# Fitting a minibinder to a tRNA-binding arm domain

The starting design is an 82-residue helical minibinder that rests its second and third helices against a valyl-tRNA synthetase tRNA-binding arm domain-containing protein from Acidobacteriota.

Target: MSHTIHEQRGRLEGRLREVEEKFERQLRERGFEPAQAELTALPGPLAKLYAEREELRADLEKLKAHP

Starting binder: SEMSEEEIKAKQEELLAKIQKKVAELQAKKEAGASKEELEAIVEEVEDLFDEFHYTQGDHPPSEAALRILKKSAIIAYRILQ

Predicted structure:
């Protein structure tokens, strides 16, 4: 197994953690609970963070499917 | 006076159509080789439409179908800027 795949996974996981923390913080600043993110129409800046989170999750799922 | 439920739903449908049109414009501009600055300007317009939609919902949450469209539109717009 290539160490490059493990390094890529680590970078994606670290960035996902950063995006998730920022997203949750900004949700709470606007009066949303994190669970509400899936059930409400998000304002633009939060919609962008939501999209970043979903893309990182998708990238990590691709790595798990193609180790 | 407050907007009626019917007026809010109509506004939400109008905004969804505008969002979908802007995302289609964004994709076409990307394929045509538009500059990153031009693409960023279109994404800013999409973000403003997301803000408008957000302010419509109050006690009138959007349908599951509308939420799916909004989420997909955000993902596409961000991906194009990558």
């Amino acid at each position: 197994m290539s160490h490059t795949i493990h390094e890529q996974r680590g970078r994606l996981e670290g960035r996902l953690r950063e995006v998730e923390e920022k997203f949750e913080r900004q949700l709470r600043e606007r009066g949303f609970e994190p669970a509400q993110a899936e059930l409400t129409a998000l304002p633009g800046p939060l919609a962008k963070l939501y999209a970043e989170r979903e893309e990182l999750r998708a990238d990590l799922e691709k790595l798990k499917a193609h180790p | 006076s407050e907007m009626s439920e019917e007026e809010i739903k109509a506004k939400q449908e109008e905004l969804l159509a505008k969002i979908q049109k802007k995302v289609a414009e964004l994709q076409a501009k990307k394929e045509a080789g538009a500059s990153k600055e031009e693409l960023e300007a279109i994404v800013e317009e999409v973000e403003d439409l997301f803000d408008e939609f957000h302010y419509t919902q109050g006690d009138h949450p959007p349908s599951e179908a509308a939420l799916r469209i909004l989420k997909k539109s955000a993902i596409i717009a961000y991906r194009i800027l990558q």

Binder helix 2 follows the target's T40–P43 loop and the helix beginning at G44. Binder helix 3 reaches from target E38 to E55, with a salt bridge at each. All structures and effects on binding here are computed, not measured. Each mutant is made from and compared with the reference, the best design so far, and changes always name binder residues.

## 1. K71F and A74S

What happens when K71F and A74S are made together?

Prediction: The pair is severely damaging, and no reliable pose emerges. In the reference, binder K71 forms a salt bridge and a backbone hydrogen bond with target E38, while binder A74 touches target A47. Phenylalanine can make neither polar link, but the serine may share the blame.

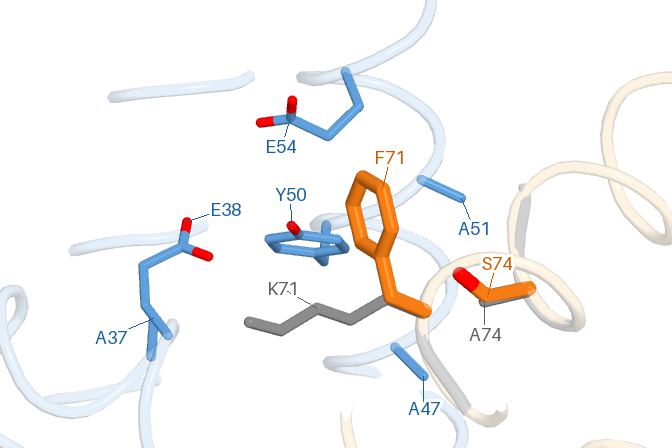
K71F and A74S overlaid on the earlier pose near target E38, A47 and Y50, with old side chains gray, new ones orange and target residues blue. Each close-up shows one of several predicted models, with close polar atoms joined by dashes; a bond that most other predictions lack is treated as absent in the text.

## 2. F50I and L67F

How does the binder fare with F50I and L67F?

Prediction: This combination is damaging. On helix 2, I50 only grazes target A47, where phenylalanine sat snugly. On helix 3, F67 adds contact with target E38, but binder K71 loses its hydrogen bond there. The ring may crowd the lysine, though neither change is tested alone.

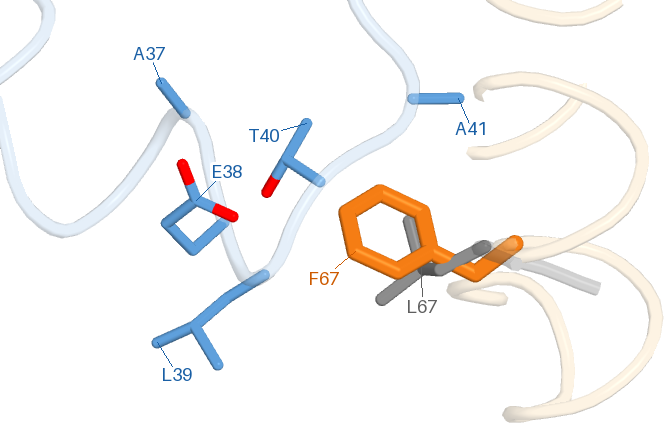
L67F beside target E38, L39 and T40.

## 3. A74M

What does A74M do on its own?

Prediction: It is advantageous and becomes the reference. Alanine reached only target A47, whereas methionine also meets K48 and A51, probably filling vacant space along that helix. Binder E47 gains a salt bridge to target K48, while binder Y78 loses touch with target A51.

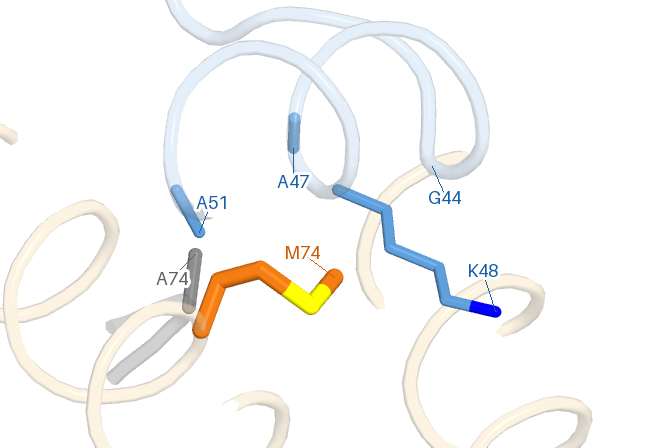
A74M with target A47, K48 and A51.

## 4. E47M and M74W

What follows from combining E47M with M74W?

Prediction: The mutant is advantageous, and both changes carry forward. Binder M47 stays against target G44 but gives up the salt bridge. Binder W74 keeps target A47 and trades K48 and A51 for A41, L42 and Y50. Its broad ring plausibly suits this nonpolar patch between loop and helix, although the credit cannot be divided between the changes.

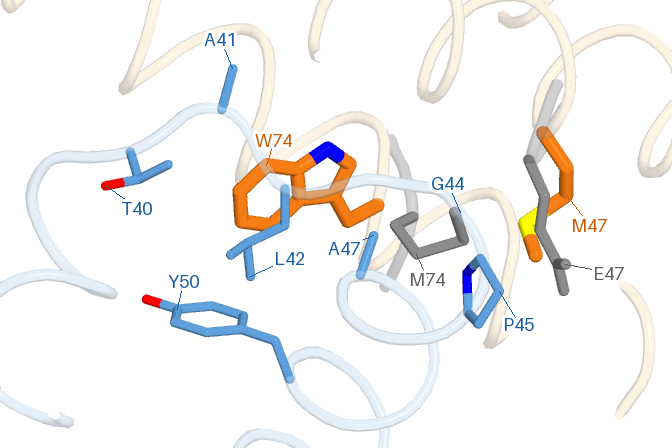
M74W and E47M among target A41, L42, G44, A47 and Y50.

## 5. H54K

Can lysine stand in for histidine, as H54K?

Prediction: The change is highly damaging, leaving the complex without a dependable model. Binder H54, on helix 2, lies against target F32, L42 and P43 and hydrogen-bonds to the A41 backbone. A flexible, positive side chain may fit that surface poorly.

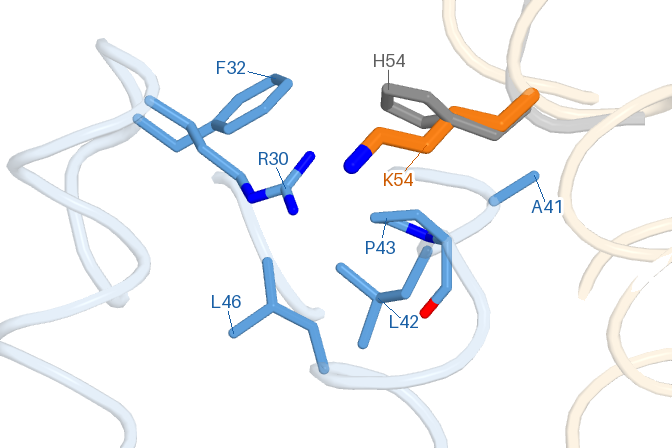
H54K superimposed on the earlier pose near target F32, A41, L42 and P43.

## 6. L67I

Does swapping one isomer for another, L67I, matter?

Prediction: It proves strongly damaging. Leucine touches target L39, and isoleucine adds T40 and A41, yet binder P62 and W74 both lose target A41. Branching nearer the backbone may unsettle the neighbours, so added contacts at one residue need not improve the whole.

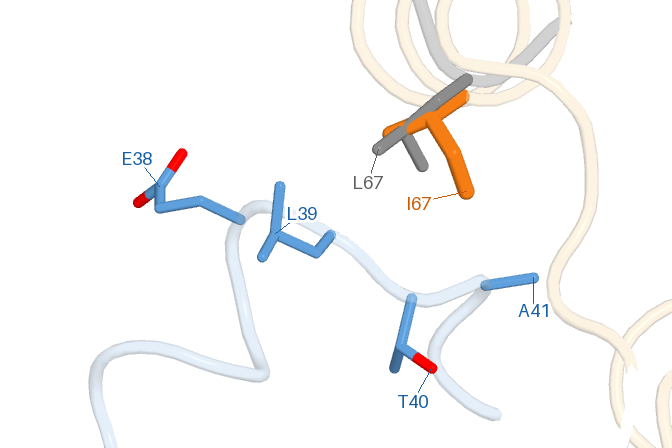
L67I next to target L39, T40 and A41.

## 7. H54E

What is the effect of an acid, H54E?

Prediction: Glutamate is advantageous and joins the reference. It lies along target A41, L42 and P43, giving up histidine's backbone hydrogen bond and its contact with target F32. Binder P61 and L67 now meet target T40. The loop may seat better, but the contacts show no direct role for the charge.

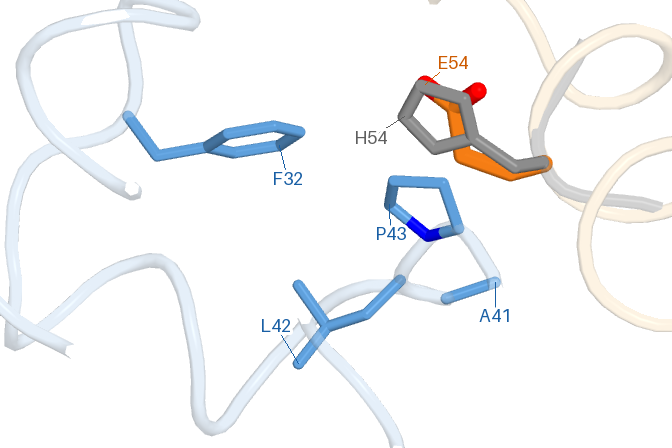
H54E with target F32, A41, L42 and P43.

## 8. L67A

Where does trimming a side chain with L67A lead?

Prediction: The result is severely damaging, with no trustworthy docking. Binder L67 covers target L39 and T40, and alanine is probably too short to replace that hydrophobic support.

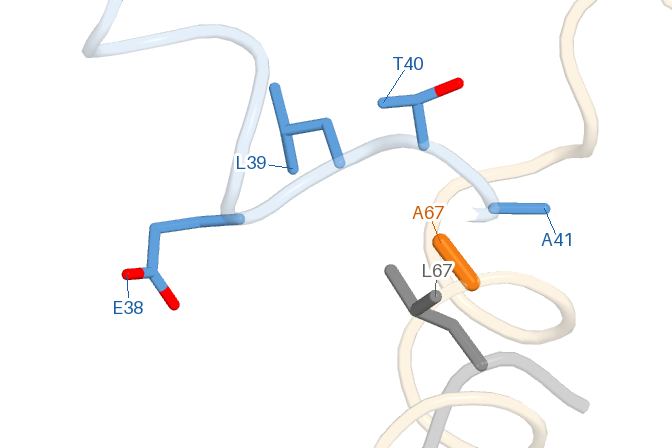
L67A near target L39 and T40.

## 9. E54M

How does the uncharged substitution E54M compare?

Prediction: Methionine is very damaging. It retains target L42 and P43 but loses A41, and binder P61 parts from target T40. Similar length and greater hydrophobicity are apparently not enough here.

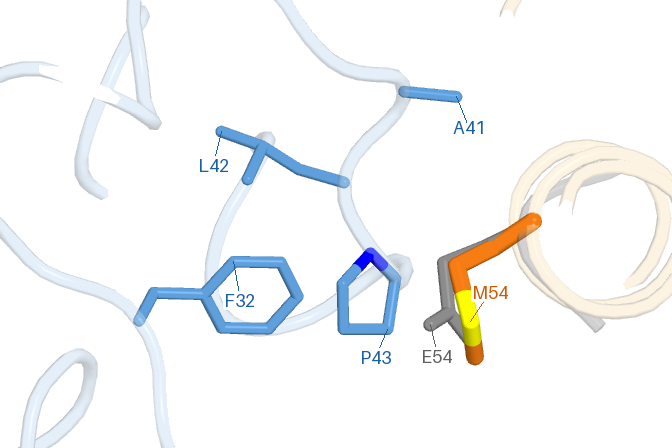
E54M facing target A41, L42 and P43.

## 10. E54D

What about a shorter acid, E54D?

Prediction: This too is strongly damaging. Aspartate reaches only target P43, missing A41 and L42, and binder P61 again leaves target T40. Together with the methionine result, this suggests that glutamate's reach and its carboxylate both matter.

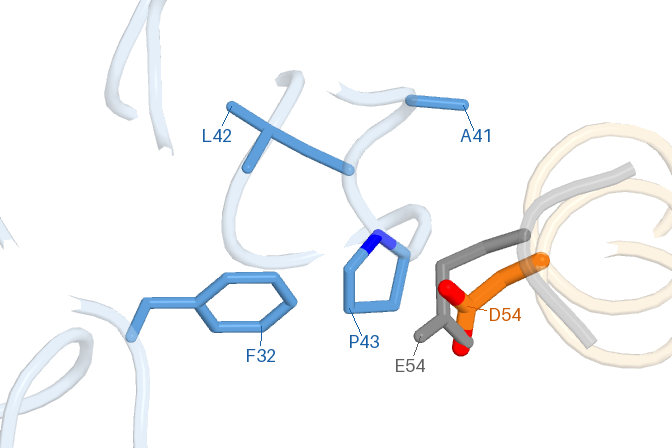
E54D alongside target A41, L42 and P43.

## 11. P61A

How does the binder respond to P61A?

Prediction: The substitution is highly damaging. Proline, in the loop between binder helices 2 and 3, rests on target T40, whereas alanine finds no lasting partner. Binder E54 also loses target A41. Proline's rigidity may help hold both sites in place.

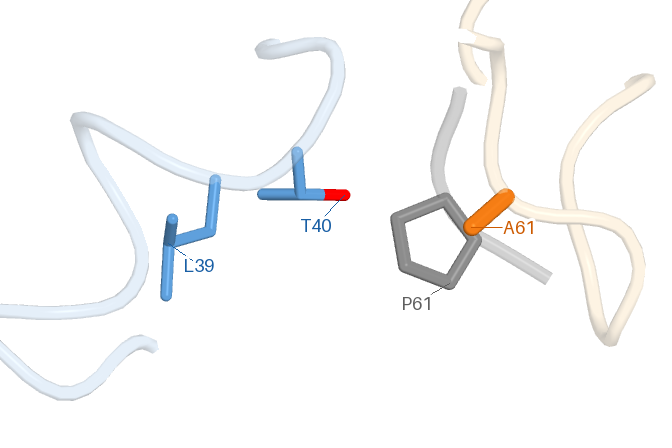
P61A near target L39 and T40.

## 12. F53V

What comes of exchanging a ring for a small branch, F53V?

Prediction: The effect is severely damaging. Valine on helix 2 still touches target A41, but binder L70 and W74 lose that residue, and W74 also loses target L42. New contacts along the target helix do not compensate. Phenylalanine probably organizes the hydrophobic cluster around target A41.

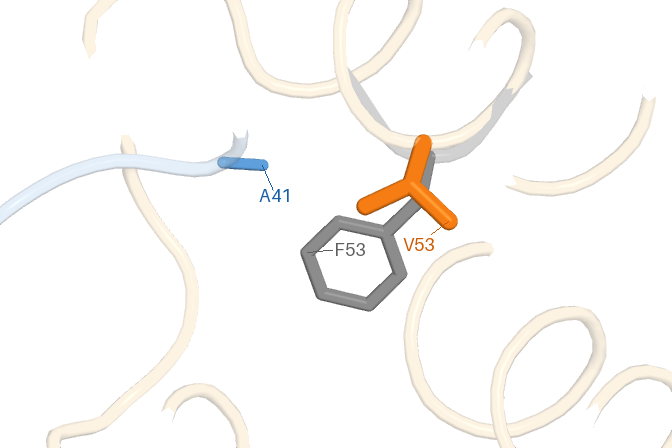
F53V beside target A41.

## 13. E54G and P61K

What do E54G and P61K do jointly?

Prediction: Together they are very damaging, and the binder's placement becomes uncertain. Glycine removes the side chain lying along target A41–P43, and lysine replaces the proline at target T40. Both positions were sensitive singly, so either could be responsible.

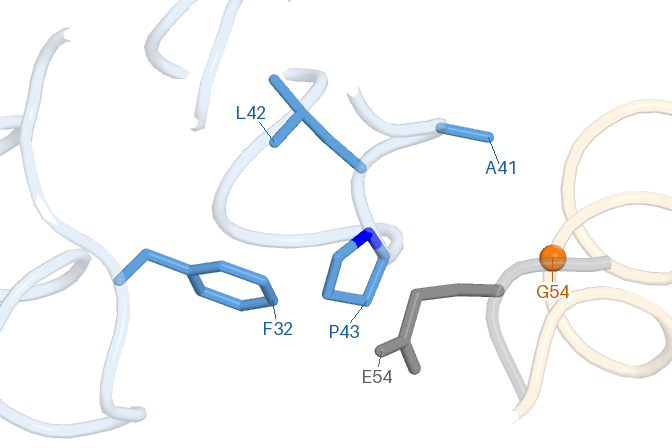
E54G near target A41, L42 and P43.

## 14. K71W

How well does K71W sit in the binder?

Prediction: Tryptophan is strongly damaging and yields no convincing pose. Binder K71 bonds to target E38 and leans on Y50. An aromatic ring might suit the tyrosine but cannot supply the salt bridge, a likely problem for the earlier phenylalanine too.

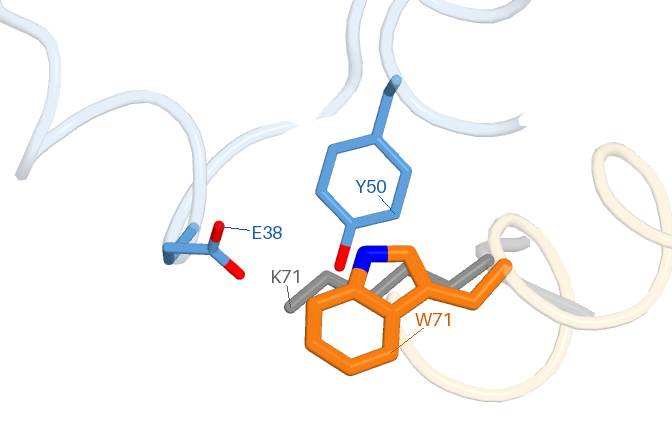
K71W laid onto the earlier pose near target E38 and Y50.

## 15. D51N and Y78R

What is the outcome of pairing D51N with Y78R?

Prediction: Highly damaging, with no credible arrangement of the complex. Binder D51 hydrogen-bonds to the backbone of target G44, at a helix start where negative charge is generally favorable. Binder Y78 covers target A51, E52 and E55. Arginine might seem suited to those glutamates, but its effect cannot be separated from the asparagine's.

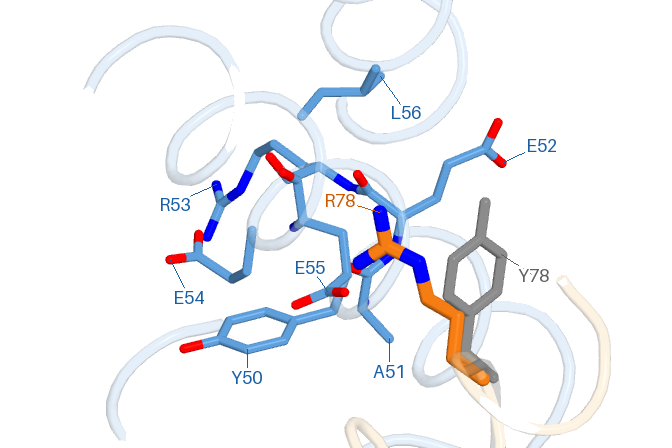
Y78R placed on the earlier pose near target A51, E52 and E55.

## 16. F53D

What happens on introducing a charge with F53D?

Prediction: Aspartate is severely damaging, and modelling gives no reliable complex. It replaces the ring against target A41 with a small, charged group, probably costly in nonpolar surroundings. As with valine, the bulk is lost.

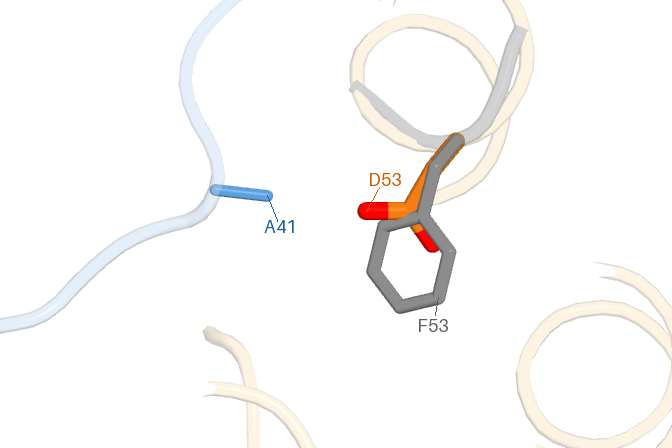
F53D overlaid on the earlier pose beside target A41.

## What this target wants

The best design is mutant 7, carrying E47M, H54E and A74W. It is predicted to bind far better than the start, with a confidently modelled interface.

Final binder: SEMSEEEIKAKQEELLAKIQKKVAELQAKKEAGASKEELEAIVEEVMDLFDEFEYTQGDHPPSEAALRILKKSWIIAYRILQ

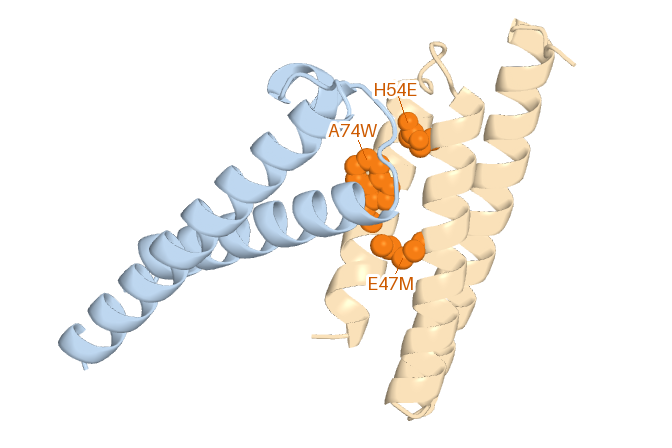
The final complex, with the target pale blue, the binder pale orange and side chains that differ from the start as orange spheres.

The predictions favor a close fit around the target's L39–P43 loop. The binder does best with a bulky aromatic at 53, glutamate at 54, proline at 61 and leucine at 67. A large hydrophobic residue suits binder position 74, with tryptophan, accompanied by M47, spanning target A41, L42, A47 and Y50.

Polar links complete the modelled interface: binder K71 to target E38, binder D51 to the target G44 backbone, binder Q57 to target T40 and A41, and binder R79 to target E55. Of these binder residues, only K71 is changed alone, so the case for the others is less direct.

The predictions argue against aromatics at binder position 71, small side chains at 53, and losing the proline at 61. Even conservative swaps such as L67I and E54D are disfavored, apparently because this loop needs an exact shape as well as suitable chemistry.